Antibody edits against a UDP-glucose/GDP-mannose dehydrogenase domain

A lysine in a loop just past a helix was the most closely surrounded residue of this site, ringed by side chains of the starting antibody. It belonged to the target, a UDP-glucose/GDP-mannose dehydrogenase N-terminal domain-containing protein from Opisthokonta. All structures and outcomes here were predicted by a structural model and were not verified by measurement.

Target sequence: MVTKICGIGAGYVGGSTLSVIAKYCPEIQVTIVDISQKLIDQWNSDVLPIYEPGLDEIVHKVRGKNLFFSTDVDNAIDQAEVIFISVDTPTKKYGMGQVSI

Starting antibody Fv: VH: EVQLQESGPSLVKPSQTLSLTCSVTGDTSTILSWSWIRKFPGNKLEYMGYITYLEITNYHPSLKSRISITRDTSKNQYYLQLNSVTTEDTATYYCASEDEFVWGAGTTVTVSS VL: DIVLTQSPATLSVTPGDSVSLSCRASQSVRKYLHWYQQKSHESPRLLIKYATTLESGIPSRFSGSGSGTDFTLSINSVETEDFGMYFCQQDYNRIYTFGGGTKLEIK

The two are predicted to dock like this:
């Protein structure tokens, strides 16, 4: 059973999609990483960097419980069993759908 | 559909550790965290802290040195330990899931010699 | 801690009266303010979530309004079963807090 997911890219798709996964899967740790400290700070603030109906409530509920936003890319990848890549111009690719114990 | 029930001693002596159990039944698949809340004589409510499925805990700063919240996944149970109690810890204790806005029935604990 | 100040502390009314209960936060909690009712010897019951959303199964005579720092719970035509304690609670941050409560009692 997958218990740790890493999303690479905290943009519109990565941020919103993985936040929904965190809400419906409380037993899964979801870590969204991005090299932009400014973007990660926005996701960790009261005002999200994107607007999506219902997203503010979702992030508010799950952030700090099983949803985390971080610039520590290498650590999140090392711990993840599954990696989602959602960047516009990917410069590096990681394994997807990988399951480990 | 989730039901929460507190259990434990109704009387604890000062300086001892208060230990309570929250037993959970029903569909827990979307519950993010499990909380302990207490109501003092005089109807004042205090949020004590929570634990998540990931065993991440968050405690009210005033209790941080004395409180421990833990879980046993196999029993669907959540535990409160409050160390070094005084008569000021006399209260009705509730377990709750705030993301579903569900509370247990509460258990009254008196701290006295 | 975000302090929630409820007023009045006690509200004495006759059944059929319409009433408003106030909750004021020491800083903005946006919409993350919830209202509970607690009757003697019962656990708290959610009435209103997210400042304005009526919880399923709660009579429509209850309504909530406000955002930021000033919030109101309104009861239109109080019924005898409505007497008891009313608390506001914020979960804007992870140090959740409750108001001191308003006792709604029969005049």

Numbering runs sequentially along each chain. Binder residues are marked heavy or light, and the others are the target's. At the start, the heavy chain enclosed that lysine, Lys65, and reached Pro26 and Phe68. The light chain faced Asp46 and the helix carrying Asp56, Glu57, His60 and Lys61.

With heavy Asp99Ser and light Tyr50Trp introduced in the first step, predicted affinity fell sharply. Heavy Asp99 had made a backbone hydrogen bond with Lys61, which light Tyr50 only grazed. The variant could not be placed reliably, so the effects of removing a charge and enlarging a ring remained unresolved.

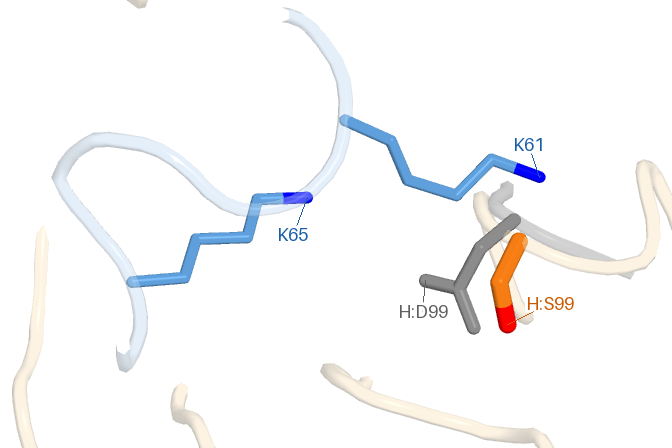
Heavy Asp99Ser near Lys61 and Lys65, with the old side chain gray, the new one orange and target residues blue. Only one of the repeated predictions is pictured each time, with dashes for its possible hydrogen bonds; the text counts only contacts that most of the models share.

The affinity of the heavy Thr52Leu and light Asp91Leu variant was estimated to be far below that of the starting design. Heavy Thr52 had rested against Lys65, and light Asp91 had a backbone hydrogen bond with His60. Again no dependable pose emerged. Leucine may have suited either polar neighborhood poorly.

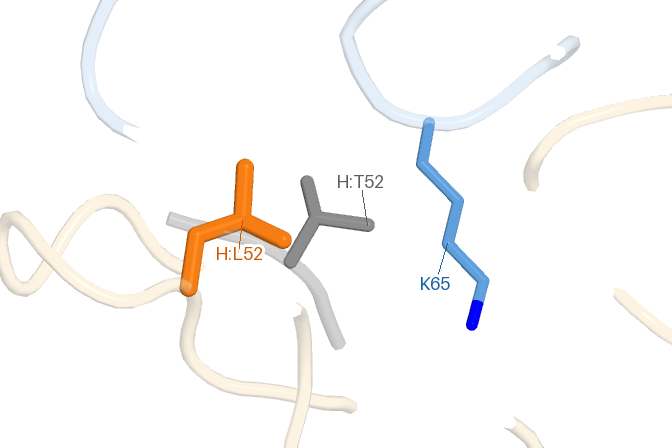
Heavy Thr52Leu beside Lys65.

Once heavy Phe101Glu and light Tyr32Asn were introduced, the antibody became a much weaker binder in the model. Heavy Phe101 had brushed Lys61, while light Tyr32 had hydrogen-bonded to Asp56 and lain against His60. Asparagine probably lacked the reach to do both, but the pose was too uncertain to tell.

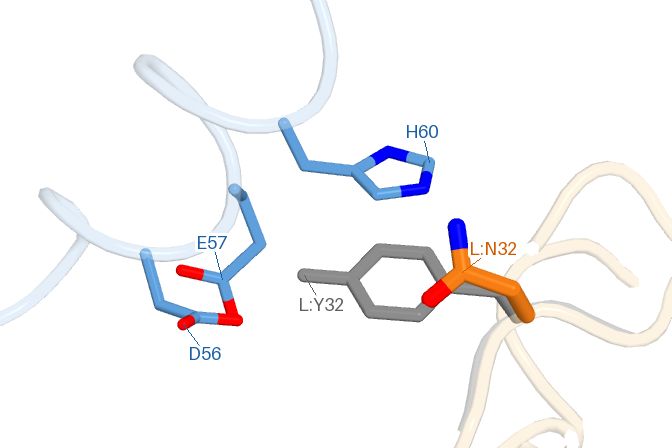
Light Tyr32Asn near Asp56, Glu57 and His60, with the variant laid onto the earlier design's pose.

Relative to the starting design, light Lys31His made the predicted interaction stronger. This CDR-L1 position exchanged a salt bridge and close contact with Glu57 for a hydrogen bond to it, and neighboring light Arg30 gained a salt bridge with Asp46. The benefit may have come from that neighbor, or from histidine being less flexible than lysine. The edit was kept.

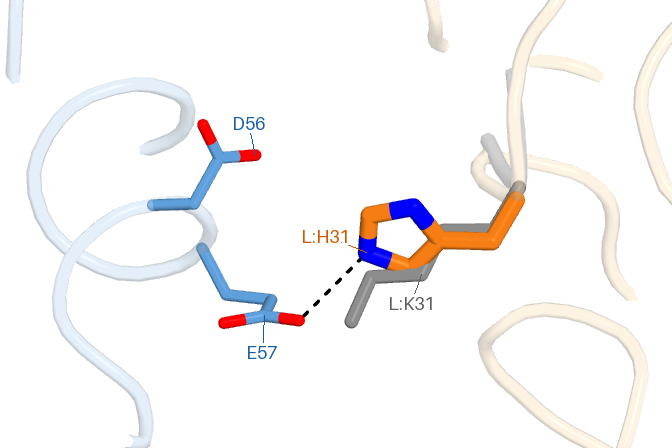
Light Lys31His beside Asp56 and Glu57.

The next step was light Arg94Lys, and computed affinity held about steady. The CDR-L3 arginine had hydrogen-bonded to the backbone of His60 and Arg63 while sitting near the like charge of Lys65. Lysine only skimmed Gly64. Easing that repulsion may have offset the lost bonds. Light Arg94 stayed.

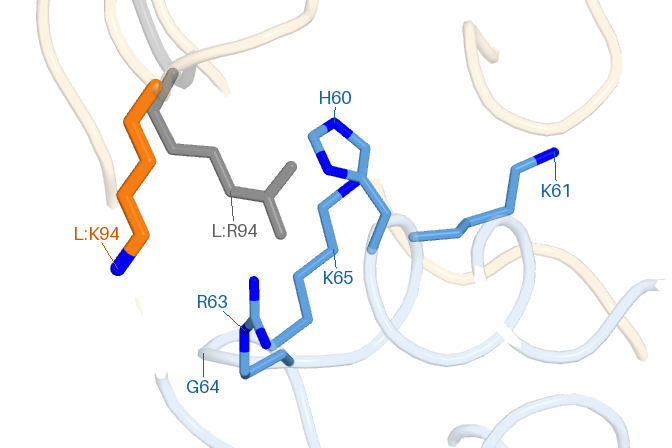
Light Arg94Lys near His60, Arg63, Gly64 and Lys65.

Carrying heavy Phe101Tyr and light Asp91Glu, the modelled complex appeared more stable than the best design so far. The added hydroxyl at heavy 101 turned a glancing contact with Lys61 into a hydrogen bond. The longer acid at light 91 kept the backbone bond with His60 and formed a salt bridge with Lys61. Either could have helped by giving that lysine a polar partner, and both were carried forward.

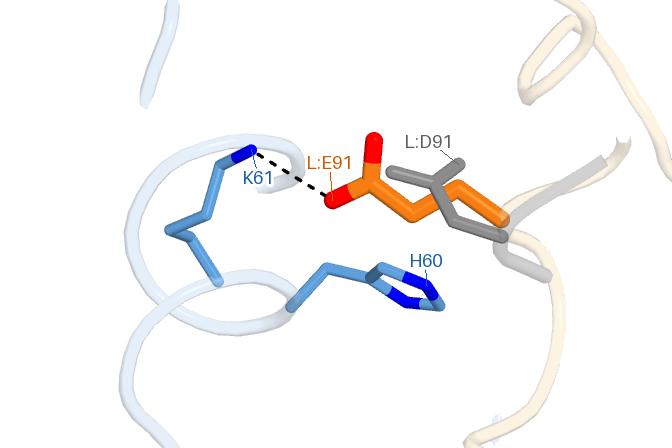
Light Asp91Glu beside His60 and Lys61.

With heavy Ser33His and heavy Asp99Glu introduced, predicted affinity dropped steeply. Like the serine, heavy His33 hydrogen-bonded to Lys65 and pressed against it. Heavy Glu99 largely lost the aspartate's contact with Lys61, although heavy Glu98 gained a salt bridge there. These contacts did not explain so large a loss.

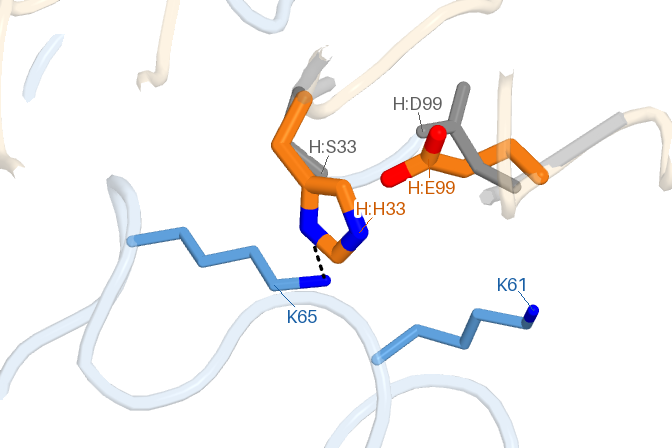
Heavy Ser33His and heavy Asp99Glu near Lys61 and Lys65.

The heavy Ile56Asp and light Arg30Tyr variant was estimated to bind far more weakly than the best design so far. Heavy Asp56 gave up the isoleucine's nonpolar contact with Phe68. Light Tyr30 merely leaned on Asp46, whereas arginine had bonded to its backbone and formed salt bridges with Asp46 and Asp56. Light His31 switched its hydrogen bond from Glu57 to Asp56, and light Tyr32 lost its bond to Asp56. Removing a positive charge from this acidic patch was a plausible cause.

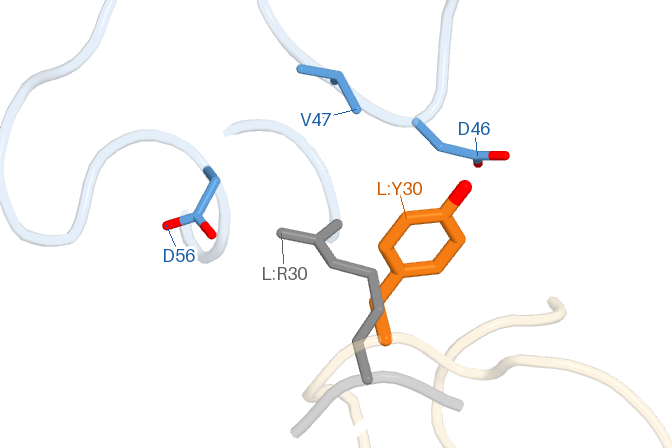
Light Arg30Tyr near Asp46, Val47 and Asp56.

Once heavy Ile31Leu and heavy Leu32Ile were introduced, the antibody became a tighter predicted binder. Heavy 31 only brushed Pro26 before and after. Heavy Ile32 kept the leucine's contacts with Pro26 and Val62, left Lys61, and reached Lys23 and Lys65. Heavy Glu98 gained a backbone hydrogen bond with Lys61 and heavy Leu54 met Glu27, while heavy Ile56 and heavy Asp99 loosened their contacts. Isoleucine's branching may have fitted this partly nonpolar patch better, though neither edit was tried alone. Both were kept.

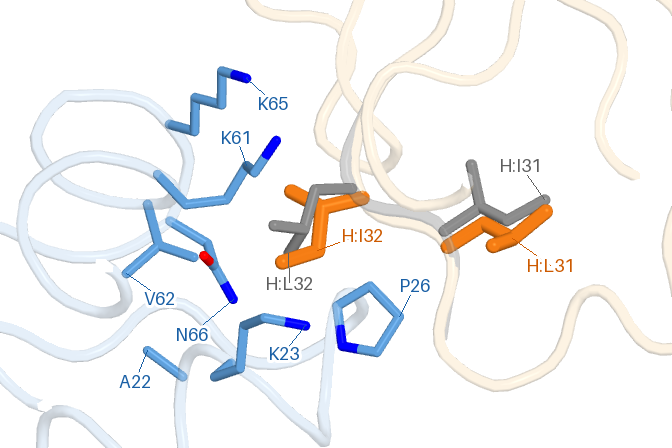
Heavy Leu32Ile and heavy Ile31Leu near Lys23, Pro26, Lys61, Val62 and Lys65.

Relative to the best design so far, light Tyr92Ser made the predicted interaction neither clearly stronger nor weaker. Tyrosine had lain against Asp46, hydrogen-bonded to it, and made a backbone bond with His60. Serine scarcely reached His60, but light Arg30 settled against Asp46 and perhaps compensated. The tyrosine remained.

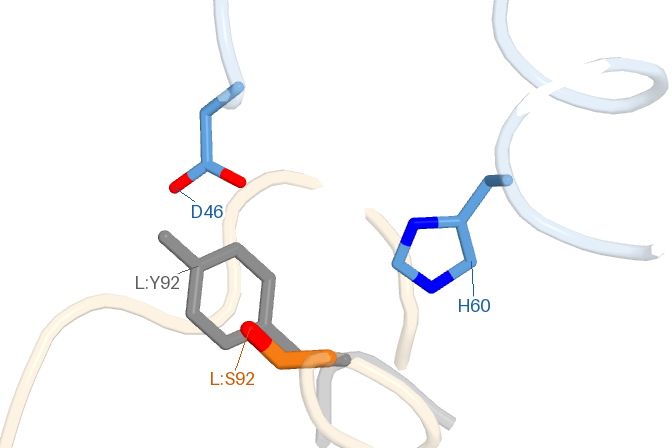
Light Tyr92Ser near Asp46 and His60.

The binder was then modified by heavy Thr52Ser, and its expected affinity changed little. Serine lay against Lys65 as threonine had, and heavy Ile56 gained contact with Lys65 and Phe68. The threonine's methyl group seemed dispensable, but the edit was not adopted.

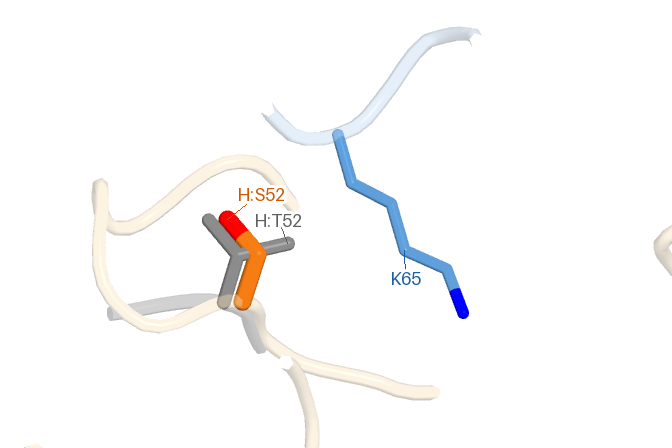
Heavy Thr52Ser beside Lys65.

Carrying light Tyr32Val and light Tyr92Val, the modelled complex appeared much less stable than the best design so far. Light Tyr32 had hydrogen-bonded to the side chain and backbone of Asp56 and covered Glu57 and His60, while light Tyr92 had held Asp46 and His60. Each valine just grazed His60, and light His31 lost Glu57. Since light 92 had tolerated serine, light 32 was the likelier source of the loss.

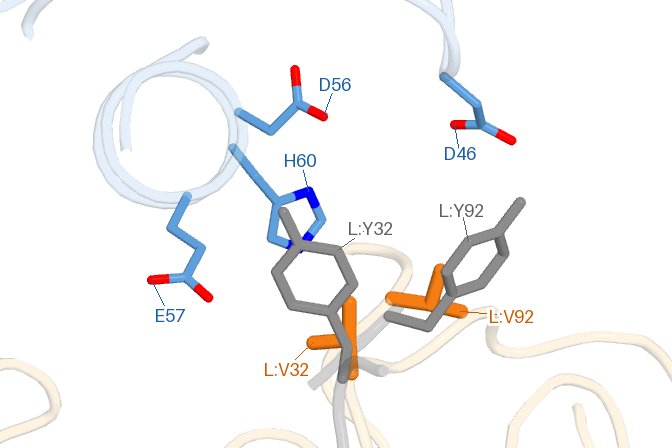
Light Tyr32Val and light Tyr92Val near Asp46, Asp56, Glu57 and His60.

With heavy Leu54Pro and light Tyr32Ile introduced, computed affinity fell a long way. In CDR-H2, proline kept the leucine's contact with Asn66 but lost Glu27 and Gln29. Light Ile32 retained only His60, and light Arg30 lost its bonds to Asp46. Both chains gave up contacts, so either edit could have been responsible.

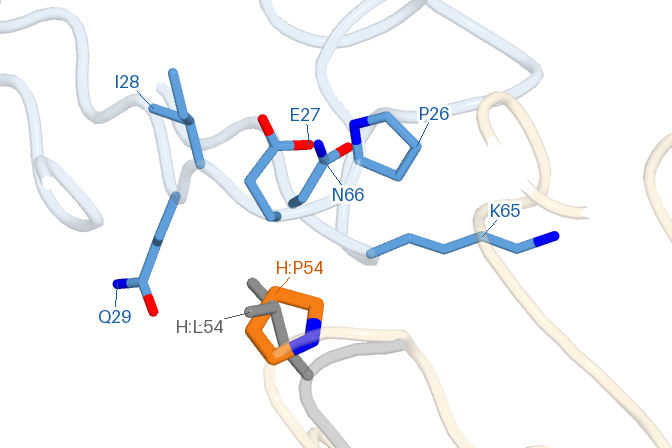
Heavy Leu54Pro near Glu27, Gln29 and Asn66.

The affinity of the heavy Ile32Pro and light Arg94Lys variant was estimated to be lower than that of the best design so far. Proline touched Lys61 in place of Lys23, Pro26, Val62 and Lys65. Light Lys94 again lacked the arginine's bonds to the target backbone, while heavy Asp99 gained a salt bridge with Lys23. The lysine edit had been neutral in an earlier design, which pointed tentatively to the proline.

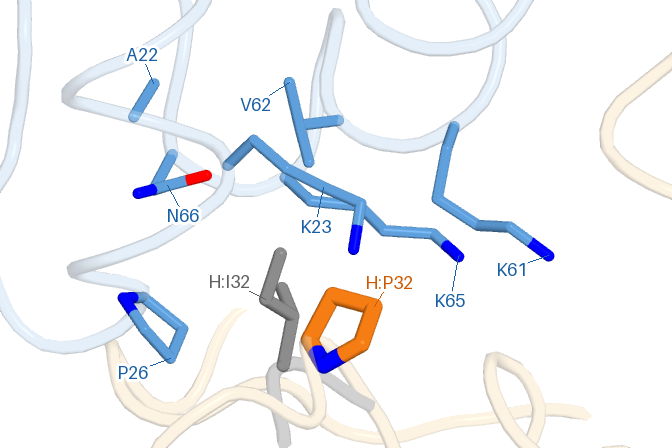
Heavy Ile32Pro near Lys23, Pro26, Lys61, Val62 and Lys65.

Once heavy Ser29Leu and light Tyr32Phe were introduced, the antibody became a weaker predicted binder. Heavy 29 stayed peripheral, still brushing Pro26 but no longer Tyr24. Light Phe32 covered Glu57 and His60 as tyrosine had, but without a hydroxyl it made no hydrogen bond to Asp56, a likely source of the decline.

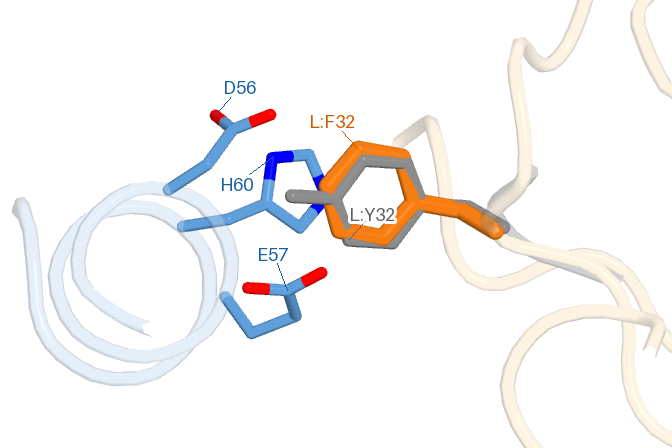
Light Tyr32Phe beside Asp56, Glu57 and His60.

Relative to the best design so far, heavy Tyr53Gly with light Tyr32Phe weakened the modelled interaction. Glycine had no side chain to replace the ring against Pro26 and Glu27, and light Phe32 again left Asp56 unbonded. Both phenylalanine variants lost less than those with smaller residues at light 32, suggesting that the ring itself helped, although the partner edits differed.

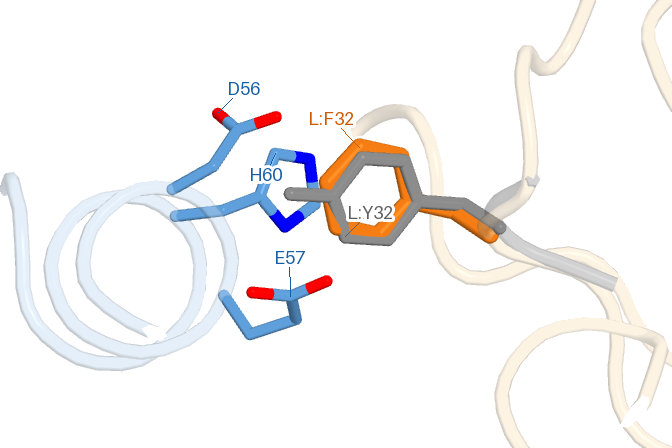
Light Tyr32Phe shown with Asp56, Glu57 and His60.

The following step paired heavy Ile56Asp with light Arg94Tyr, and predicted affinity fell. Heavy Ile56 had only skimmed Gly64, Lys65 and Phe68, and aspartate remained marginal. Light Tyr94 made no lasting contact, whereas arginine had bonded to the backbone of His60, Lys61 and Arg63. Lysine had once shed such bonds harmlessly, so their loss was not a sufficient explanation.

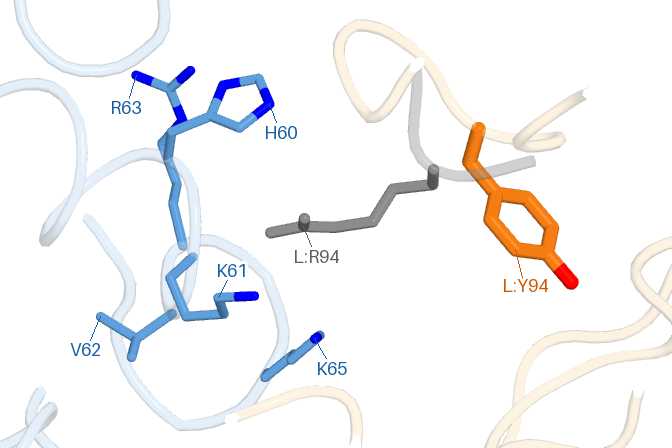
Light Arg94Tyr near His60, Lys61, Arg63 and Lys65.

Carrying light Glu91Gln, the modelled complex appeared less stable than the best design so far. Glutamine, similar in size but uncharged, kept the backbone bond with His60 and lost the salt bridge with Lys61. Heavy Tyr101 and heavy Glu98 also lost their hydrogen bonds to Lys61. The negative charge probably held that lysine in place for its other partners.

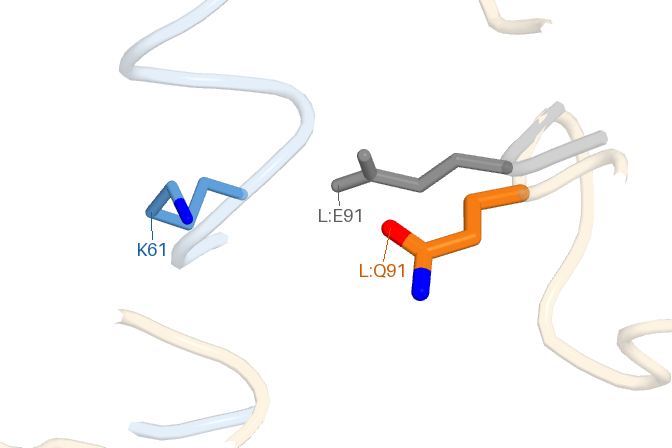
Light Glu91Gln beside Lys61.

The best design overall came from the ninth step and combined heavy Ile31Leu, Leu32Ile and Phe101Tyr with light Lys31His and Asp91Glu. It was predicted to bind far better than the start, with a confidently modelled interface.

Final design: VH: EVQLQESGPSLVKPSQTLSLTCSVTGDTSTLISWSWIRKFPGNKLEYMGYITYLEITNYHPSLKSRISITRDTSKNQYYLQLNSVTTEDTATYYCASEDEYVWGAGTTVTVSS VL: DIVLTQSPATLSVTPGDSVSLSCRASQSVRHYLHWYQQKSHESPRLLIKYATTLESGIPSRFSGSGSGTDFTLSINSVETEDFGMYFCQQEYNRIYTFGGGTKLEIK

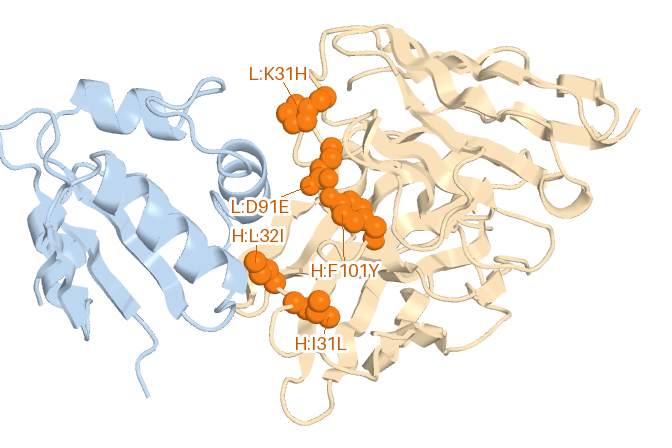
The final complex, with the target pale blue, the binder pale orange and side chains that differ from the start as orange spheres.

The predictions favored an acid at light 91 facing Lys61, preferably glutamate paired with the hydroxyl of heavy Tyr101. Against Asp46, Asp56 and Glu57, they favored a positive arginine at light 30, a hydrogen-bonding histidine at light 31 and tyrosine at light 32, where both ring and hydroxyl seemed useful. The Pro26 and Val62 patch suited a branched nonpolar side chain at heavy 32, with heavy Tyr53 and heavy Leu54 covering the adjacent surface. Lys65 sat with small polar residues at heavy 33 and 52, the ring of heavy Tyr50 and the charge of heavy Glu98. Serine was tolerated at heavy 52 and light 92, and lysine at light 94.

The clearest change to avoid was neutralizing light 91. Designs were also predicted to bind less well when they replaced light Tyr32 or light Arg30, put proline at heavy 32 or 54, or enlarged heavy 33 or 52, although those warnings rested on paired edits.